Side-chain changes in a minibinder against a Bacillaceae acetyltransferase

The target was a putative acetyltransferase from Bacillaceae, possibly a single domain of it: MAKLQLITPNVAYEQDYKAFYQDWQDSGRAIIPSVAKDLPADFAGYVQRLNDNAQGIGLEEGIVPNSTFWLVNEENNEVLGAVNIRHQLTPYLERVGGHIGFGLRPTARGKGYAKTMLALSLKEAKSLELEKVLITCDVDNVTSEKTILKNGGRRSTDEQTEEGIIVHRFWIDL

The starting binder was a helical miniprotein of 63 residues: SEEERLKDILRRLFREFDDIYKKDLLYYIRQRYKRTGDLEEYRDLLRRFIRRYAGEEAIDRYF

Predicted structure:
């Protein structure tokens, strides 16, 4: 059984992160969460930026502090997934973005890791002193919906993105 | 009008960037313009967004 944990971004994981990135590229799917979409030429700078953002440093006006974590298999240091936790909700996040974005590399799916990753993310959110979190998924994303429900999601009202996509919204008390 | 042009640019950016963080920022820019009516600031914020996330050379593609 894999032993999984969330870590804060760390330069020692550069090769493992690049393999994670390549897994997504090989699948043709866009990386989730979106903070991981660009493969940085300057990895140390990328790590610093992600950690600065958690401290409220380096953010555009109107953007809230947010913490990024990587899901790793402790046995082999493989980066399996990534999580981004916003420390508060903006009007846009309250409608459709939510507090937590999470994603597994394609080759790590179907092994129950998503449930574990979200459960660990909820512990991190509690440590950030959030009392509840909003988590969302597109209406057709059944896998994410199941993961949220398995972690205690309570269905709230649906919303619609600017592009007309229906989004399911769930609250989890921490 | 310039206002209509800038609103069209914003709609294109919403459509072309699927990143929640970038959409949150675009939403903020729109709401700020709705509150202030400051067309110069609106233009400047959109140009900065494009420069930052699409590159300097992309500005002409939108404007």
């Amino acid at each position: 059984m894999a032993k999984l944990q969330l870590i804060t971004p760390n330069v020692a994981y550069e090769q493992d992160y690049k393999a994670f990135y390549q897994d997504w590229q090989d699948s043709g799917r866009a990386i989730i969460p979106s903070v991981a979409k660009d493969l940085p030429a300057d990895f140390a700078g990328y790590v610093q930026r992600l950690n600065d953002n958690a401290q409220g440093i380096g953010l555009e006006e109107g953007i809230v502090p947010n913490s990024t974590f990587w899901l790793v298999n402790e046995e082999n240091n493989e980066v399996l997934g990534a999580v981004n936790i916003r420390h508060q909700l903006t009007p846009y996040l309250e409608r459709v973005g939510g507090h937590i974005g999470f994603g597994l590399r394609p080759t790590a799916r179907g092994k129950g890791y998503a449930k574990t990753m979200l459960a660990l993310s909820l512990k991190e959110a509690k440590s950030l002193e959030l009392e509840k979190v909003l988590i969302t998924c597109d209406v057709d994303n059944v896998t994410s919906e199941k993961t949220i429900l398995k972690n205690g999601g309570r269905r709230s009202t649906d919303e619609q993105t600017e592009e007309g996509i229906i989004v399911h919204r769930f609250w989890i008390d921490l | 009008s310039e206002e209509e042009r800038l609103k069209d640019i914003l709609r294109r950016l919403f459509r072309e960037f699927d990143d929640i963080y970038k959409k949150d920022l675009l939403y903020y820019i729109r709401q700020r313009y709705k509150r202030t009516g400051d067309l110069e600031e609106y233009r400047d914020l959109l140009r900065r967004f494009i420069r930052r996330y699409a590159g300097e050379e992309a500005i002409d593609r939108y404007f």

The target's site included a loop from E60 to V64, a stretch from T90 to G97, the acidic pair E162 and E163, and S34 to K37. The binder faced it mainly with its second helix. All structures here were computed, and the effects on binding are estimates that no experiment has tested. Each candidate was made from, and compared with, the best design so far, called the incumbent.

The first change was R52K, in the binder's third helix, where the arginine only grazed target E60. It was predicted to be neutral for binding. The lysine formed a salt bridge with E60, but trading one positive side chain for another apparently added little, and R52 stayed.

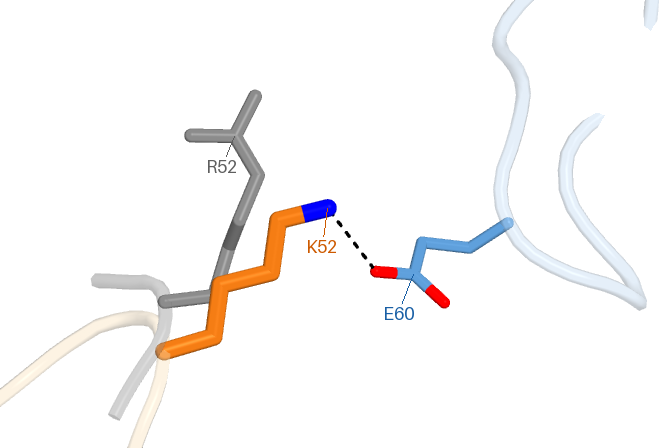
R52K beside target E60, with the old side chain gray, the new one orange and the target's residues blue. Dashes in these pictures mark polar contacts in a single prediction; the text goes by what most predictions agree on, which may be fewer bonds.

K23A shortened a second-helix lysine that lay against target Y92 and formed a salt bridge with E163. All told, the variant was expected to bind far more weakly. No reliable bound arrangement emerged, plausibly because alanine offers neither the lysine's long carbon chain nor its charge.

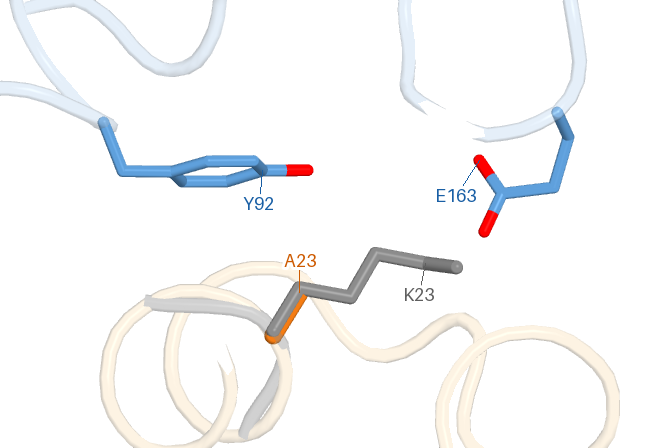
K23A laid onto the incumbent's pose, with target Y92 and E163.

K23T put a small polar residue in the same place between target Y92 and E163. This variant probably bound far worse in the model, which again could not place it with confidence. A hydroxyl on a short branch seemed no substitute for reach and positive charge.

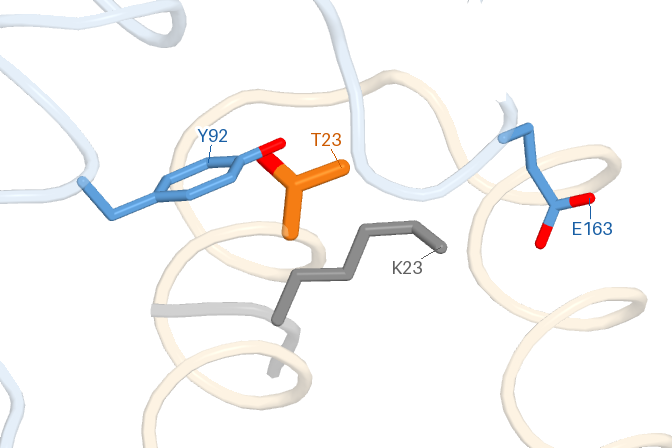
K23T with target Y92 and E163.

D24Y replaced a second-helix aspartate that hydrogen-bonded to target T90 and rested against I63, T90 and Y92. The change was predicted to be highly detrimental. The complex had no dependable pose, and the large ring may have crowded this spot.

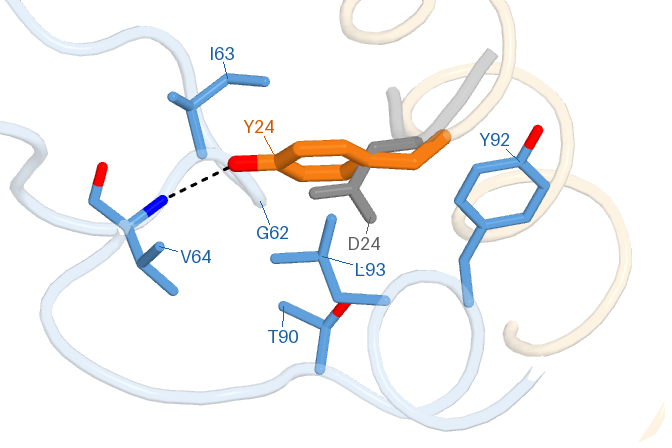
D24Y among target G62, I63, V64, T90, Y92 and L93.

The next candidate combined Y21F and R30K, at opposite ends of the second helix. Y21 had touched target I63 and N66, while R30 had a salt bridge with E162. Overall, the variant was computed to bind more strongly, and it became the incumbent. F21 added contacts with target V35 and R86, and K30 kept the salt bridge. Binder I20 gained target L93, while binder D19 lost S34. Shedding the hydroxyl may have let the ring settle better, but neither change could be credited separately.

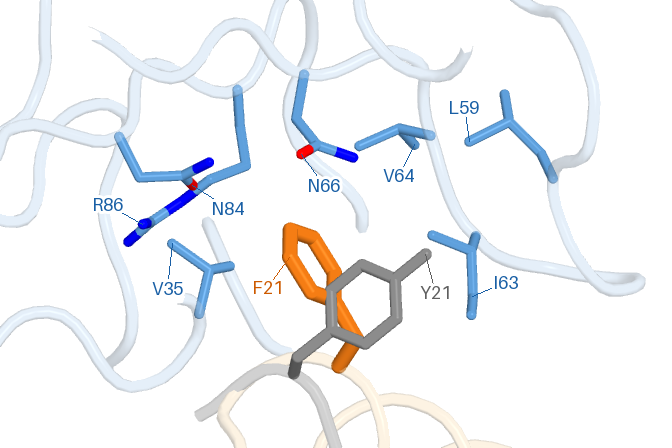
Y21F near target V35, I63, N66 and R86.

Y28Q changed a second-helix tyrosine that had hydrogen-bonded to target E61 at the start but had no consistent partner in the incumbent. The variant probably bound better, by prediction, and was carried forward. Q28 formed a hydrogen bond with the backbone of target G62. Glycine leaves its backbone accessible, and a flexible amide likely reached it more easily than a rigid ring.

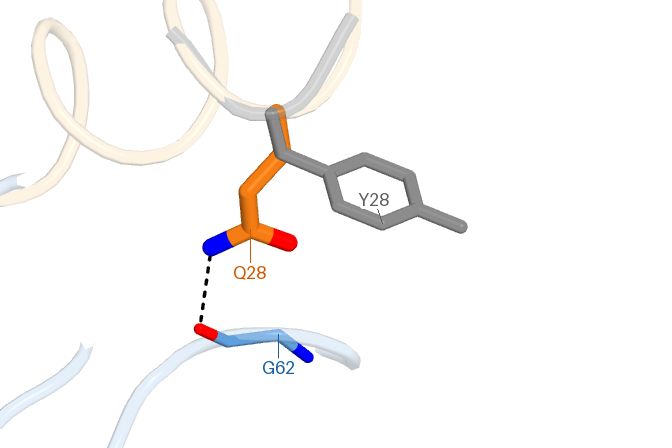
Y28Q beside target G62.

D24P removed the aspartate that, in this incumbent, bonded to target T90 and lay against T90 and Y92. It was predicted to do great harm to binding. Proline touched only Y92. The bond from binder Q28 to G62 disappeared, and binder D18 traded its salt bridge with target K37 for a backbone hydrogen bond. Besides giving up T90, proline may have strained the helix.

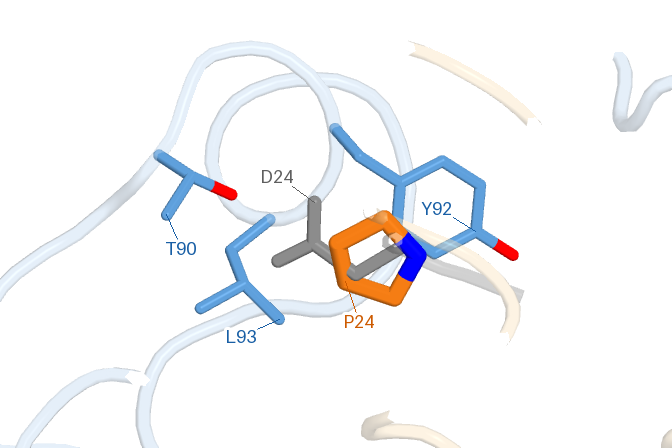
D24P with target T90, Y92 and L93.

F21Y and D24A came together, altering the ring against target V35, I63, N66 and R86 and the aspartate bonded to T90. Taken as a whole, the variant was expected to bind much more weakly. Y21 gained hydrogen bonds to target N84 and R86 but left V35, A24 retained only Y92, and Q28 lost its bond to G62. Losing T90 was a plausible cause, as with proline, though the tyrosine could have contributed.

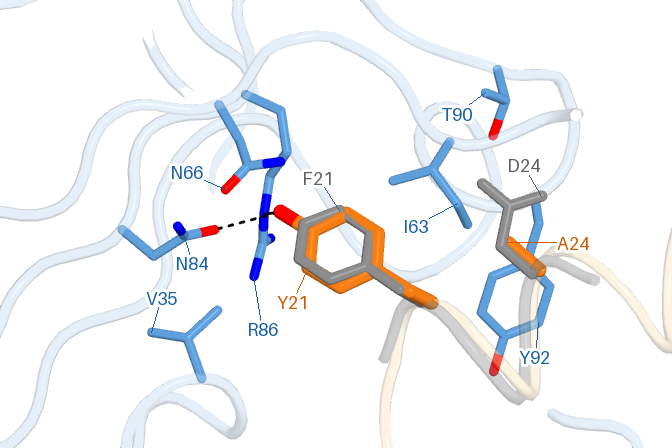
F21Y and D24A with target V35, I63, N66, N84, R86, T90 and Y92.

D24N and K30R altered the binder's partners for target T90 and E162, respectively. The modeled variant probably bound worse. N24 kept the aspartate's contacts and added a hydrogen bond to the G62 backbone. R30 kept the salt bridge but came close to target R95, another positive residue. That repulsion or the lost charge at position 24 might have been responsible.

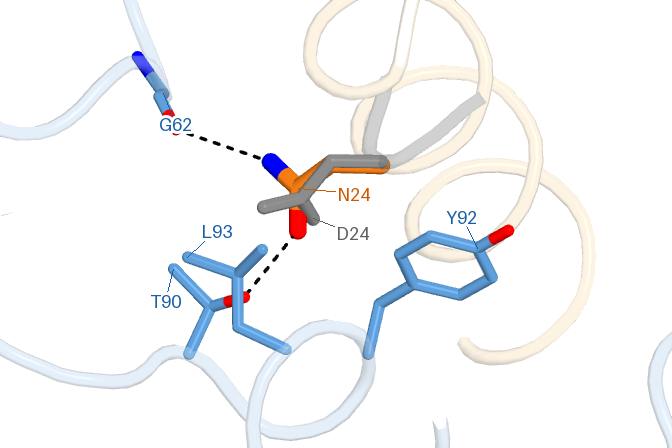
D24N with target G62, T90, Y92 and L93.

Q28L exchanged the amide bonded to target G62 for a hydrocarbon side chain. It was predicted to be strongly detrimental, and no trustworthy pose was found. Unlike glutamine or tyrosine, leucine has no side-chain group for hydrogen bonding, which suggested that this edge of the target loop preferred a polar neighbor.

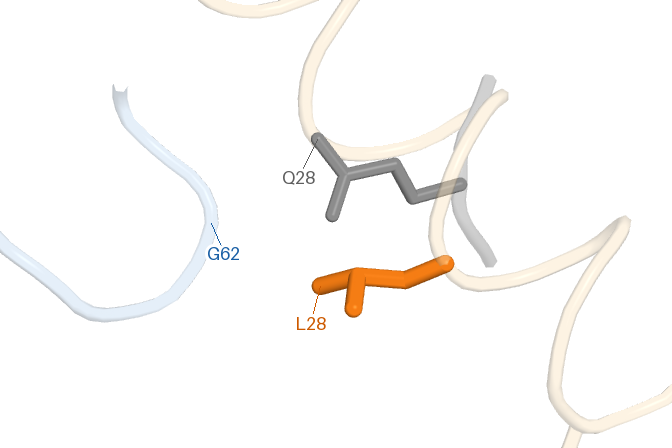
Q28L laid onto the incumbent's pose, beside target G62.

R15Y, in the first helix, replaced an arginine that hardly reached target E163, and it came with D24L at the T90 contact. On balance, the variant was computed to bind more weakly. Y15 rested on E163 and hydrogen-bonded to its backbone. L24 lay against target T90, Y92 and L93 but could not bond to T90, and the added packing apparently did not make up for the aspartate.

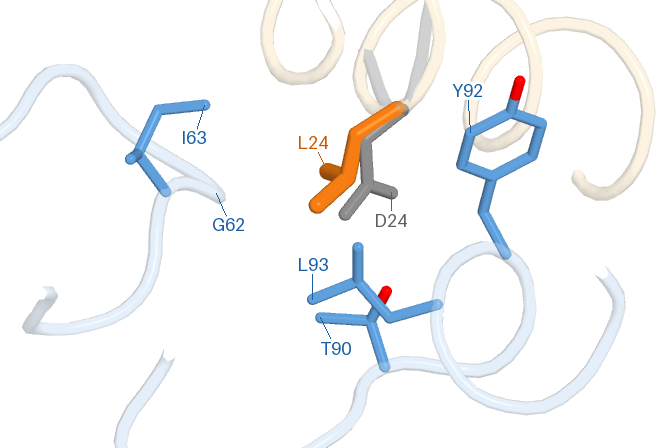
D24L among target G62, I63, T90, Y92 and L93.

D19Y changed a binder loop residue that merely brushed target S34, while F21D replaced the ring against V35, I63, N66 and R86. In the prediction, the variant probably bound about equally, so the incumbent stood. D21 kept only I63, whereas Y19 spread over target S34, K37 and D38 and hydrogen-bonded to D38. A gain in the loop may have offset a loss in the helix, or the ring may have mattered less than its contacts suggested.

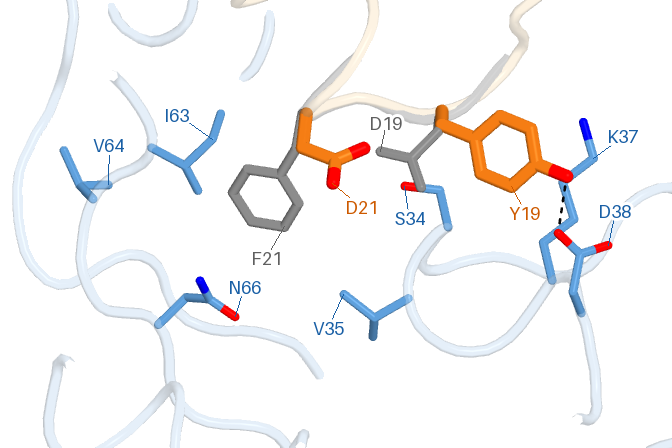
F21D and D19Y near target S34, V35, K37, D38, I63 and N66.

Y27R was paired with K30R. The second-helix tyrosine had covered target P91, Y92, R95 and E162, and the lysine had bridged to E162. These changes were predicted to be very damaging, leaving no credible bound pose. Since R30 had been compatible with a pose before, suspicion fell on position 27, where a positive charge replaced a ring beside target R95.

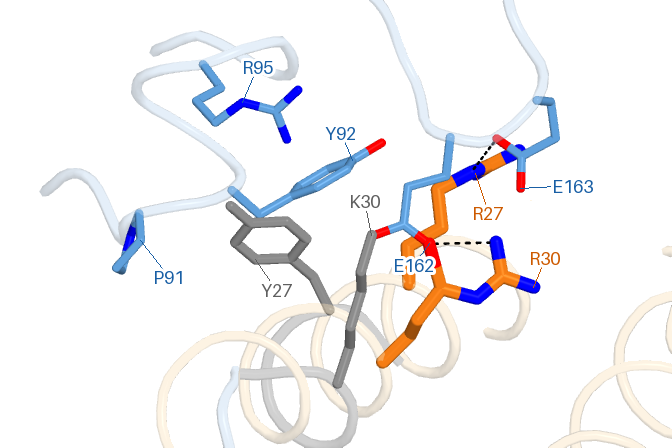
Y27R and K30R with target P91, Y92, R95, E162 and E163.

D24N was then made alone, at the aspartate bonded to target T90. In sum, the variant was expected to bind more weakly. Asparagine again kept the T90 bond and added one to the G62 backbone, so K30R was not needed to explain the earlier decline. The contacts did not account for the result, though the aspartate's charge may have mattered.

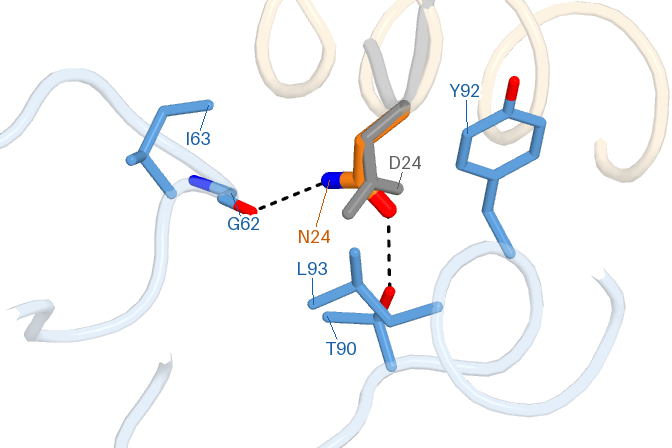
D24N with target G62, I63, T90, Y92 and L93.

R15L and Y27T replaced the arginine at the fringe of target E163 and the ring over P91, Y92, R95 and E162. This variant probably bound far worse in the model and could not be positioned reliably. Threonine cannot cover a tyrosine's surface, which made Y27T the likelier cause, although it was not isolated.

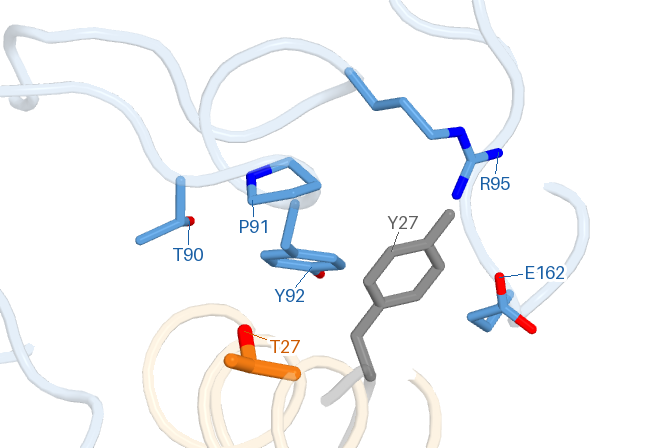
Y27T laid onto the incumbent's pose, with target T90, P91, Y92, R95 and E162.

F21L and K30I changed the ring against target V35, I63, N66 and R86 and the lysine paired with E162. Together they were predicted to be neutral and were not kept. L21 retained I63 and N66, I30 had no lasting contact, and binder Y27 lost P91 and R95. Binder F14 gained target Y92, and binder I20 gained G97 but lost a bond to S34. Neither the ring nor the salt bridge appeared indispensable.

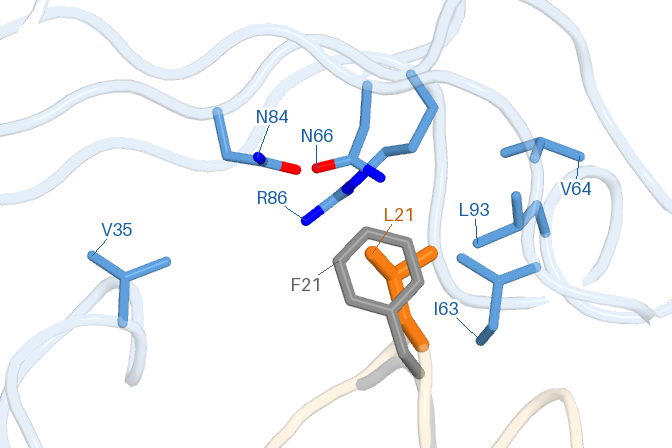
F21L near target V35, I63, N66 and R86.

The best design overall carried Y21F, Y28Q and R30K, and was predicted to bind far better than the start, with a confidently modeled interface: SEEERLKDILRRLFREFDDIFKKDLLYQIKQRYKRTGDLEEYRDLLRRFIRRYAGEEAIDRYF

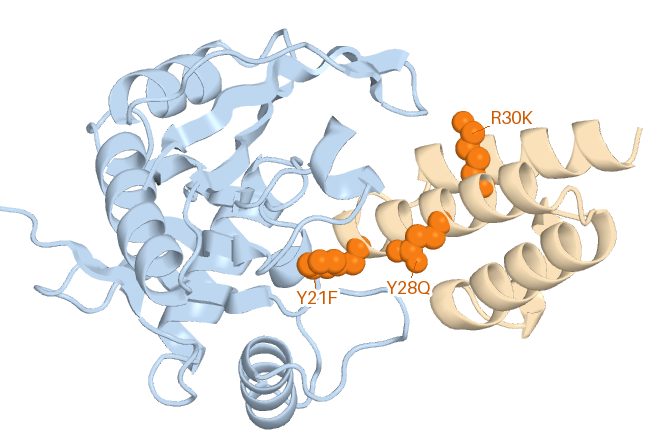
The final complex, with the target pale blue, the binder pale orange and the side chains that differ from the start as orange spheres.

For this target, the predictions favored a second helix with a long positive side chain at 23, lying along target Y92 to reach E163, an aspartate at 24 bonded to T90, and a glutamine at 28 bonded to the G62 backbone. They also favored keeping tyrosine at 27 over target P91 and Y92, although it was only replaced alongside other changes. Phenylalanine at 21 and lysine at 30 served well together, but both positions tolerated alternatives in some combinations, and 52 accepted either arginine or lysine. The models argued against short residues at 23, leucine at 28, arginine or threonine at 27, and every replacement tried at 24, even the closely similar asparagine.